# Shaping a minibinder against ribosome-recycling factor

The starting design is a 90-residue helical minibinder that rests its third and fourth helices against ribosome-recycling factor from the Patescibacteria group.

Target sequence: MKDILKKFEEELHNANIWFRGEISSLRTGRATPALVEDVPVDSYGTKTPLKHIASISAPDARSLVIQPWDKGALEAIGKAIENSSLNFAPIADGDHIRLTLPQLTEERRKDLLKILNGKTEDVRMKTRRARDDAWKEVQQSEKDKTISEDEKFRAKDELQKKMDGFNAELESLREKKEKEIMEV

Starting design: SDEYDEEAAGLSEEEIAERIEELKEQLAETLEQLDSGEISPAEAAEKVVEEAKKGFALSQHAGKLKKEAKALVKEQIKALARIARLEKAQ

The predicted pose of the binder on its target:
Amino acid sequence: MKDILKKFEEELHNANIWFRGEISSLRTGRATPALVEDVPVDSYGTKTPLKHIASISAPDARSLVIQPWDKGALEAIGKAIENSSLNFAPIADGDHIRLTLPQLTEERRKDLLKILNGKTEDVRMKTRRARDDAWKEVQQSEKDKTISEDEKFRAKDELQKKMDGFNAELESLREKKEKEIMEV
Amino acid sequence: SDEYDEEAAGLSEEEIAERIEELKEQLAETLEQLDSGEISPAEAAEKVVEEAKKGFALSQHAGKLKKEAKALVKEQIKALARIARLEKAQ
Repeated sequence: MKDILKKFEEELHNANIWFRGEISSLRTGRATPALVEDVPVDSYGTKTPLKHIASISAPDARSLVIQPWDKGALEAIGKAIENSSLNFAPIADGDHIRLTLPQLTEERRKDLLKILNGKTEDVRMKTRRARDDAWKEVQQSEKDKTISEDEKFRAKDELQKKMDGFNAELESLREKKEKEIMEV
Repeated sequence: SDEYDEEAAGLSEEEIAERIEELKEQLAETLEQLDSGEISPAEAAEKVVEEAKKGFALSQHAGKLKKEAKALVKEQIKALARIARLEKAQ
């Protein structure tokens, strides 16, 4: 019994850590190569991540410079960025591409909120499965006579209490990030 | 990258042909290490990116071997696309 509840708490803790890490990446206060490094680029008849065909640097907080090692890839890189959900307008400057991070527009804000809500739902689904699995273990423990019916119902209440607390914290984190996105 | 370009510019056609074959062998070795599990997809990608920079530098100075050097770069890029798919697969 105690081990089942502890395992569930550990799964909730890990989900919280994961979610905090994921929403921190939605902050657009600084240009980083991570914003574009995985953009798929059509190169030599296949789609290859941008990081594999170019050097990506951030010369200042609002700019990215993309320097392909194959200069013939400039047009394909520009198209890949234009077609990406990131809504950057690439500017070709000789043998490299410069990106300037836009100020957060209403369109970009909506995109970030969509991503935020998606990551939130992913966590809700993951933790709901973990709660259901813990409940199955509790039910099996009563069936095996390891715990009483009263202990089973107390465990059900504890699982629900922990889930409610987690969901409240998750919603608080989501609302805080939503507010940050809306206020910029 | 400037280092690779400077080195390639100083090579004869025979030396460029030798380097193309060496890079082909390096690509095959890297992919074998990946397939055997000796290196991770991330490690394989890092190796092949450096190999491709060298292959591209050769293609800029290859003269009559330009077609062969470009074919090498194409195979290196194809390998990077394959490795990227492995990184996404769990």

On binder helix 3, Val49 meets the target's His52, while Ala52, Lys53 and Phe56 gather around target Trp69, with Phe56 also reaching target Asp70. On helix 4, Val73 and Lys74 lean on target Tyr44, and Ile77 lies against target Ser43, Tyr44 and Trp69. Farther along, binder Leu80 meets target His52 and binder Ala84 meets target Pro49.

All structures and changes in binding described here are computed predictions, with no experiment behind them. Every mutation is in the binder, and each mutant is made from and compared with the best design so far.

## The helices facing target Trp69 and Tyr44

Q: What happens with Tyr4→Leu, Leu31→Glu, Val49→Ile and Ala52→Arg?

A: The modelled interaction gets much weaker. Binder Val49 and Ala52 originally touch target His52 and Trp69 respectively, while the other two positions have no lasting contact. A long, charged arginine may crowd the tryptophan ring, but the mutant cannot be placed reliably, so its new contacts are unknown.

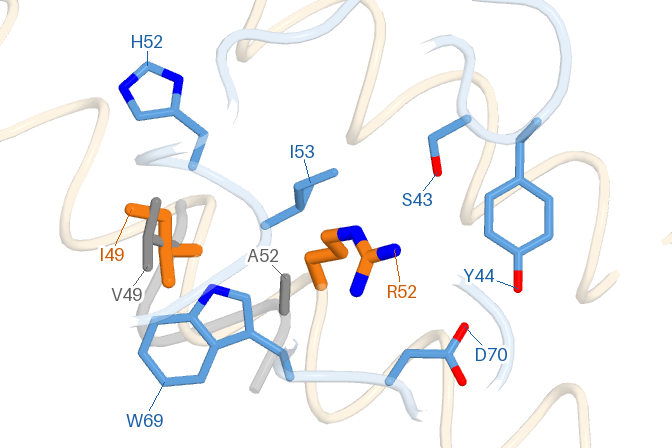
Ala52→Arg and Val49→Ile near target His52 and Trp69, with old side chains gray, new ones orange and target residues blue. The close-ups each come from a single predicted structure, whose polar contacts are dashed; some don't hold up in repeat predictions, and the text doesn't count them.

Q: How do Ala45→Gly, Phe56→Leu, Val73→Leu and Leu80→Met fare?

A: They greatly weaken the modelled interaction and leave the binder's position uncertain. Leucine lacks the flat ring that binder Phe56 lays against target Trp69 and Asp70, and glycine can loosen a helix. Keeping side chains hydrophobic is apparently not enough.

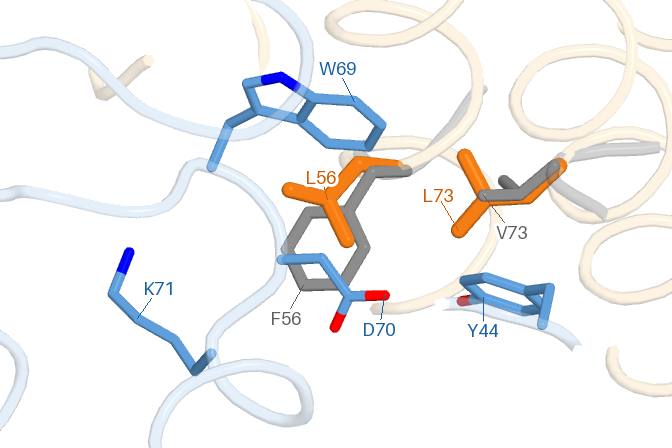
Phe56→Leu and Val73→Leu, overlaid on the earlier pose, near target Tyr44, Trp69 and Asp70.

Q: What about Lys70→Phe, Val73→Trp, Lys74→Arg and Ala81→Asn, all on helix 4?

A: The predicted interaction is far weaker, with no dependable arrangement. Binder Val73 and Lys74 start against target Tyr44, and binder Ala81 grazes target Thr46, Lys47 and Thr48. Larger side chains may hold the helix away from this surface.

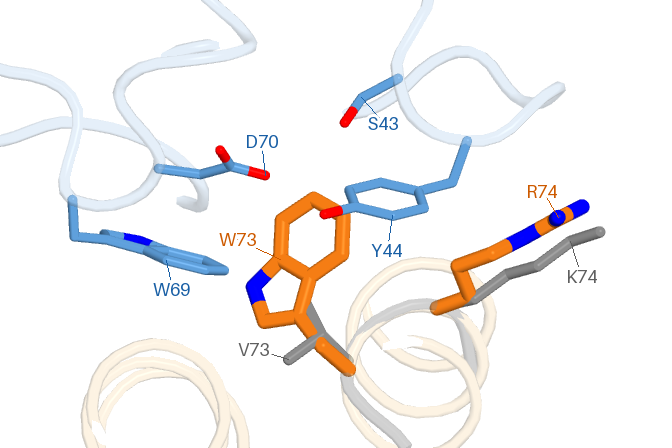
Val73→Trp and Lys74→Arg, superimposed on the earlier pose, beside target Tyr44 and Trp69.

Q: What follows from Tyr4→Phe, Glu13→Asp, Leu65→Asn and Ile77→His?

A: The modelled interaction gets weaker. Of these binder residues, only Ile77 has steady contacts, with target Ser43, Tyr44 and Trp69. Histidine is more polar, but with no trustworthy placement its effect cannot be separated from those of the mutations outside the interface.

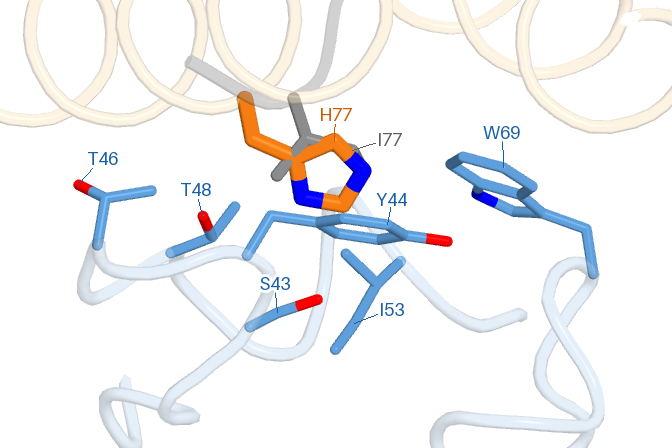
Ile77→His among target Ser43, Tyr44, Ile53 and Trp69.

Q: How does helix 3 respond to Val49→Ile, Ala52→Lys, Lys53→Gly and Phe56→His?

A: The modelled interaction weakens sharply, and no clear pose emerges. All three helix 3 residues around target Trp69 change at once. Adding a charge, removing a side chain and making a ring more polar plausibly spoils the tryptophan's nonpolar cover.

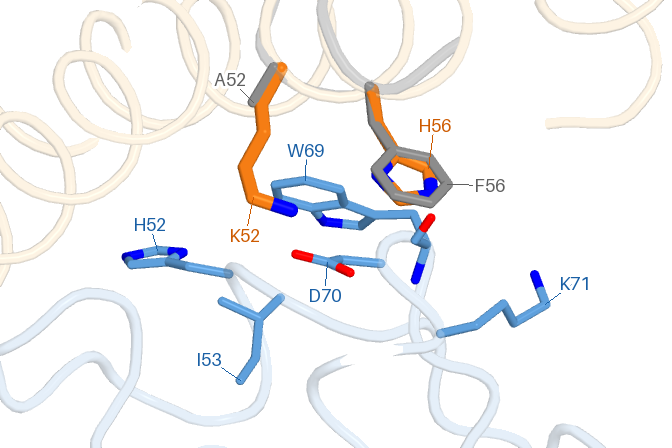
Phe56→His and Ala52→Lys, laid over the earlier pose, near target His52, Trp69 and Asp70.

Q: What do Lys53→Val, Phe56→Lys, Val73→Leu and Lys74→Met do?

A: They make the predicted interaction much weaker, with the docking unresolved. Binder Lys53 and Lys74 originally touch target Trp69 and Tyr44 respectively, and lysine's long carbon chain can suit an aromatic neighbor. Disturbing those contacts, or losing the ring of binder Phe56, could account for the drop.

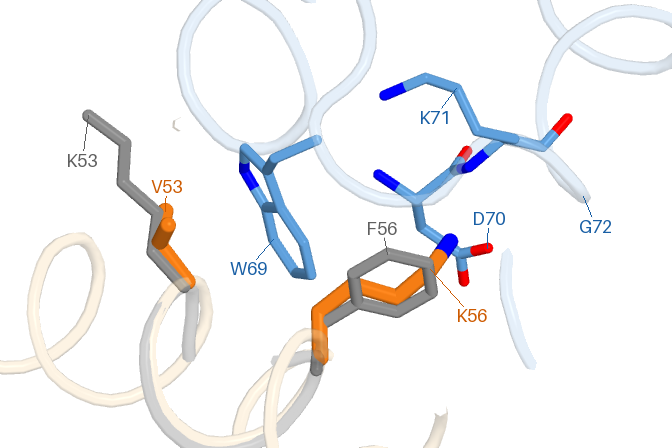
Phe56→Lys and Lys53→Val, overlaid on the earlier pose, beside target Trp69, Asp70 and Lys71.

## The target strand from Thr46 to Pro49

Q: What comes of Thr30→Val, Ala52→Arg, Ala81→Arg and Ala84→Asn?

A: A much weaker modelled interaction results. Three small binder alanines are lost: Ala52 by target Trp69, Ala81 by the strand and Ala84 by target Pro49. Larger polar groups may not fit, though the mutant's placement is too uncertain to show a clash.

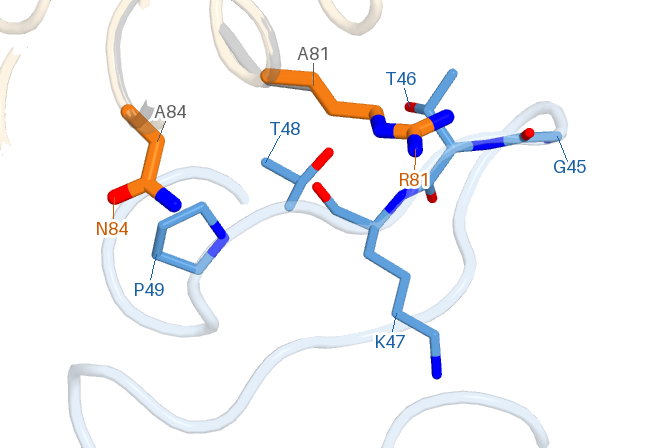
Ala81→Arg and Ala84→Asn, superimposed on the earlier pose, along target Thr46 to Pro49.

Q: And Phe56→Ile, Lys78→Met, Ala81→Arg and Ala84→Leu?

A: Again the modelled interaction is far weaker, without a settled pose. Binder Lys78 and Ala81 only brush the strand beforehand. Arginine may be too large there, while isoleucine at binder position 56 removes an aromatic partner for target Trp69.

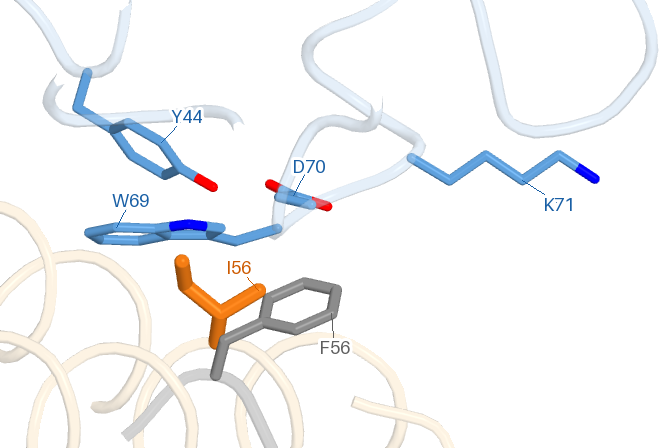
Phe56→Ile beside target Trp69, Asp70 and Lys71.

Q: What is the effect of Phe56→Arg, Ile77→Tyr, Ala81→Asp and Glu87→Asn?

A: The predicted interaction weakens greatly, and new contacts cannot be assigned. Tyrosine may overfill the space binder Ile77 occupies by target Tyr44 and Trp69. Aspartate adds a charge beside the strand that could be costly to bury.

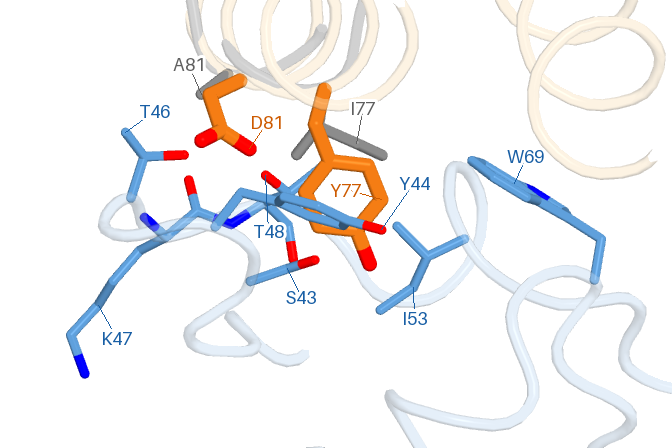
Ile77→Tyr and Ala81→Asp, laid over the earlier pose, near target Tyr44, Thr46 and Trp69.

## Around target Tyr44, His52 and Trp69

Q: How do Ala52→Trp, Phe56→Arg, Val73→Tyr and Ile77→Asn turn out?

A: The modelled interaction becomes much weaker, with no reliable fit. The original binder residues form a nonpolar face against target Trp69 and Tyr44. Two bulky rings and two polar groups probably disrupt both its shape and its chemistry.

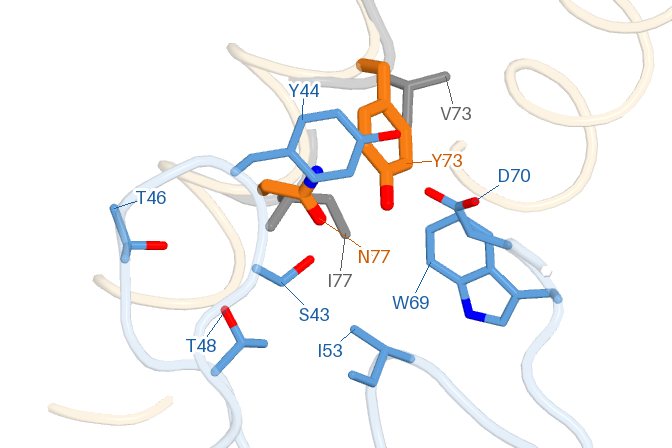
Ile77→Asn and Val73→Tyr, overlaid on the earlier pose, by target Tyr44 and Trp69.

Q: What happens with Lys74→Arg, Ile77→Tyr, Leu80→Val and Glu87→Arg?

A: This mutant's predicted interaction is far weaker and its orientation unclear. Target His52 initially touches binder Leu80 and just grazes binder Glu87. The shorter valine may fall short of it, and tyrosine may again be too large at position 77.

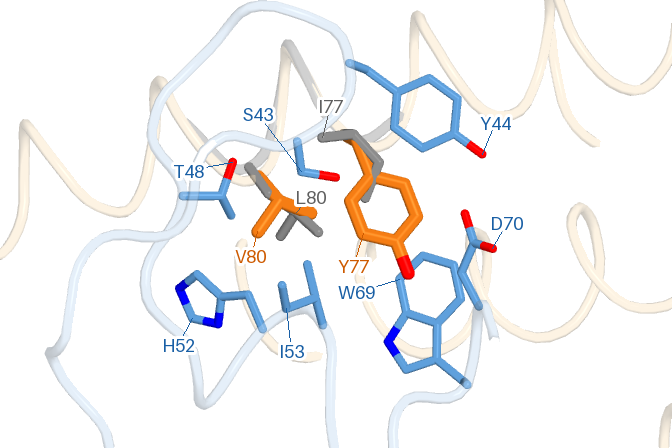
Ile77→Tyr and Leu80→Val, superimposed on the earlier pose, near target Tyr44, His52 and Trp69.

Q: What about Val49→Ile, Gln60→Arg, Gln76→Tyr and Ala81→Pro?

A: The modelled interaction gets much weaker, leaving no credible pose. Neither binder glutamine has a steady target contact to lose. Proline is a plausible cause, since it lacks the backbone NH that a helix uses for hydrogen bonding and could bend helix 4 beside the target strand.

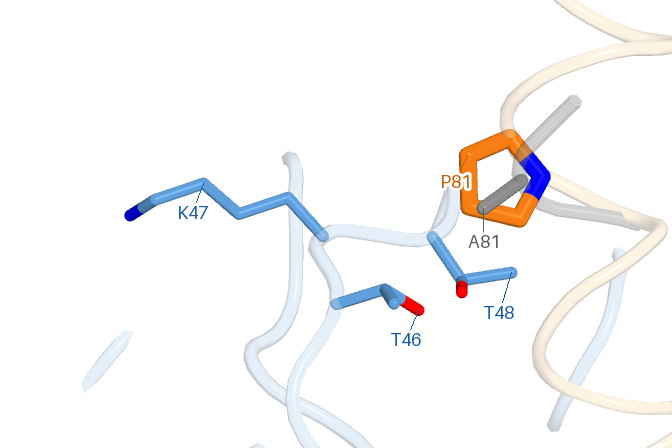
Ala81→Pro, laid over the earlier pose, beside target Thr46, Lys47 and Thr48.

Q: Where do Val49→Met, Phe56→Tyr, Leu80→Lys and Glu87→Lys lead?

A: They lead to a far weaker modelled interaction of uncertain geometry. Three mutations surround target His52, where long, flexible side chains and added positive charge may fit poorly. Tyrosine keeps a ring at binder position 56, but its own effect is hidden among the others.

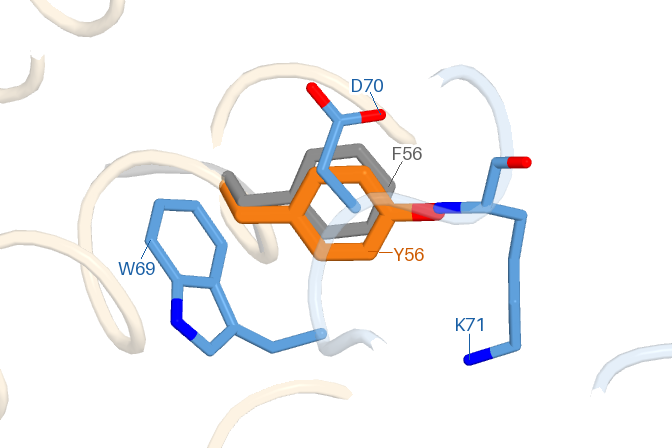
Phe56→Tyr, overlaid on the earlier pose, near target Trp69, Asp70 and Lys71.

Q: What do Gly55→Ser, Gly63→Lys, Ile77→His and Ala84→Ile do?

A: The modelled interaction gets much stronger, and all four mutations carry forward in the best design so far. The binder shifts. Its His77 retains contact with target Tyr44 and Trp69 and trades target Ser43 for Ile53. Position 84 leaves target Pro49 to rest on target Thr46 and Thr48, whose methyl groups may suit isoleucine.

Elsewhere, binder Val49 gains target Trp69, and binder Phe56 moves from target Asp70 to Gln67. Binder Val73 and Lys74 both leave target Tyr44, with Val73 gaining target Asp70. Neither glycine replacement makes a steady contact, though both may stiffen the backbone. Because Ile77→His also appears in a weaker mutant, the gain seems to depend on the accompanying mutations.

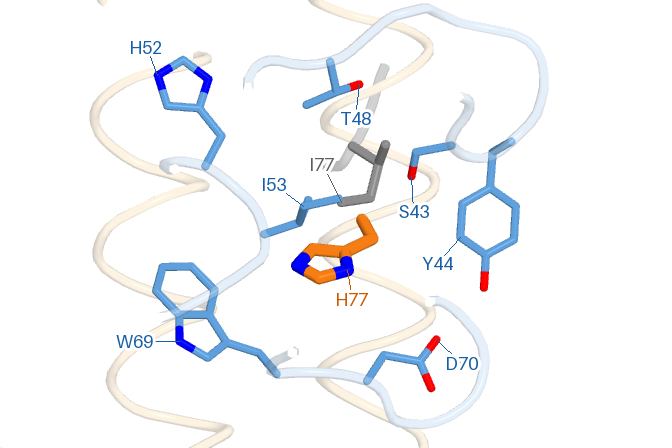
Ile77→His among target Tyr44, His52, Ile53 and Trp69.

Q: How do Val49→Ser, Val73→Ile, His77→Phe and Leu80→Ser fare?

A: The predicted interaction weakens sharply, and the binder has no well-defined position. The small, polar serines probably give up the cover that binder Val49 and Leu80 provide for target His52. Phenylalanine, larger than histidine, may also fit less well among target Tyr44, Ile53 and Trp69.

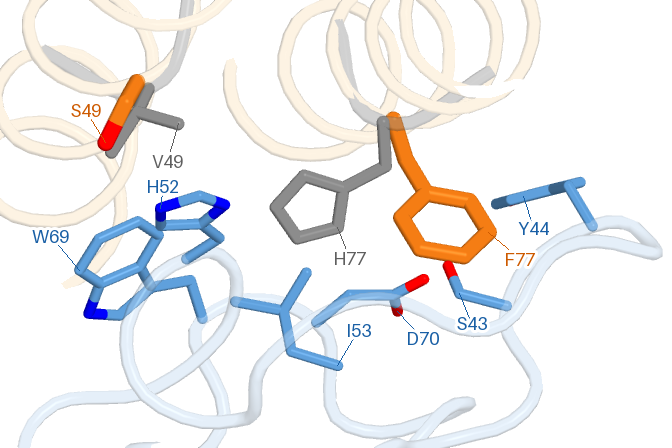
His77→Phe and Val49→Ser, superimposed on the earlier pose, near target Tyr44, His52 and Trp69.

## The edges at target Thr46 and His52

Q: What follows from Arg19→Leu, Lys78→Arg, Ala81→Arg and Arg85→Lys?

A: The modelled interaction is much weaker. In the best design so far, binder Lys78 and Ala81 touch target Tyr44, and Ala81 makes a backbone hydrogen bond to target Thr46. Binder Arg85 hydrogen-bonds to that threonine and to the backbone of target Tyr44. Lysine keeps the charge but may not bridge both partners as arginine's forked tip does, and bulk at position 81 could pry the surfaces apart. The mutant's pose is too doubtful to confirm either idea.

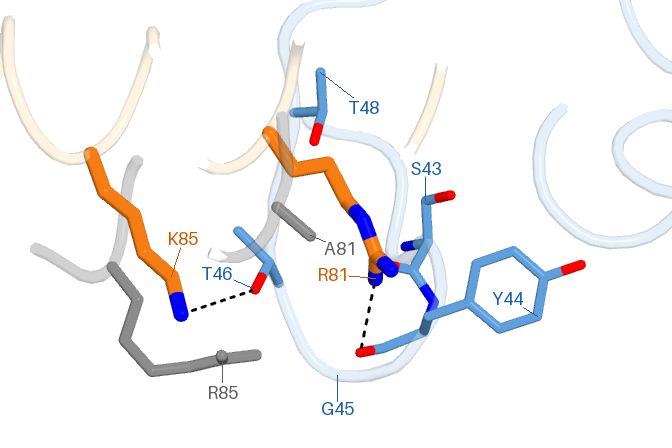
Ala81→Arg and Arg85→Lys beside target Tyr44, Gly45 and Thr46.

Q: What comes of Ala45→Ile, Val49→Thr, Ala52→Ser and Lys70→Glu?

A: The modelled interaction gets stronger, and these mutations are kept. Binder Ile45 reaches target His52, which alanine does not steadily touch. Binder Thr49, shaped much like valine, stays against target His52 and Trp69 while adding a hydrogen bond to the histidine. Binder Ser52 preserves the tryptophan contact, and binder Glu70 newly skims target Lys71. Fuller engagement of the histidine is a likely explanation, though no mutation is tested alone.

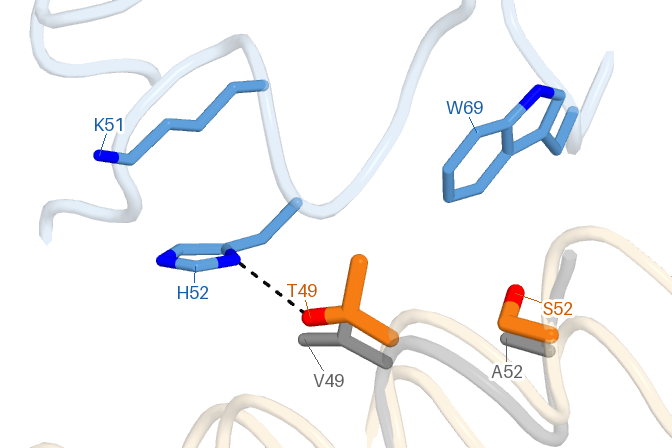
Val49→Thr and Ala52→Ser near target Lys51, His52 and Trp69.

## What this target wants from a binder

This last mutant is the best overall, with a far stronger predicted interaction than the starting design and a confidently modelled interface. It carries Ala45→Ile, Val49→Thr, Ala52→Ser, Gly55→Ser, Gly63→Lys, Lys70→Glu, Ile77→His and Ala84→Ile.

Final design: SDEYDEEAAGLSEEEIAERIEELKEQLAETLEQLDSGEISPAEAIEKVTEESKKSFALSQHAKKLKKEAEALVKEQHKALARIIRLEKAQ

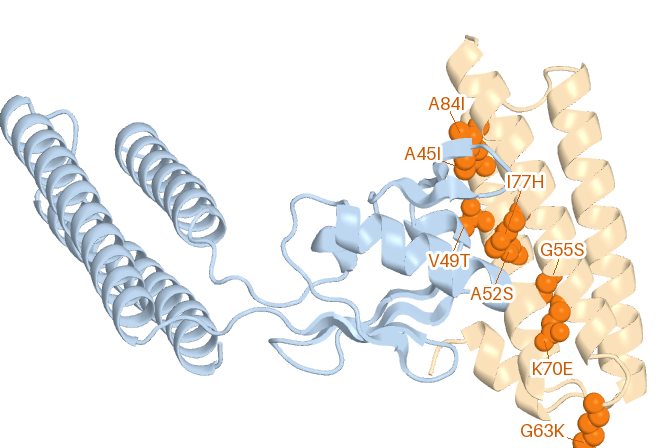
The whole final complex, with the target pale blue, the binder pale orange and side chains that differ from the start as orange spheres.

The predictions favor a close fit around three target rings. Target His52 takes nonpolar contact from binder Ile45 and Leu80, plus a hydrogen bond from the compact Thr49. Target Trp69 is covered by a small residue at binder position 52, the long Lys53, the aromatic Phe56 and the short, branched Val73. Target Tyr44 meets binder Lys78 and His77, a modest-sized ring that also reaches target Ile53 and Trp69.

Along the target strand, the favored binder has a tiny Ala81, a branched, nonpolar Ile84 and a hydrogen-bonding Arg85. Toward the other end of helix 4, binder Lys74 forms a salt bridge with target Asp70.

The predictions disfavor mutants that put bulk at binder positions 52, 73 or 81, place a larger ring at 77, introduce proline into helix 4, or replace Phe56, Leu80 or Arg85. Since the mutations always come in groups, these preferences describe combinations more securely than any single residue.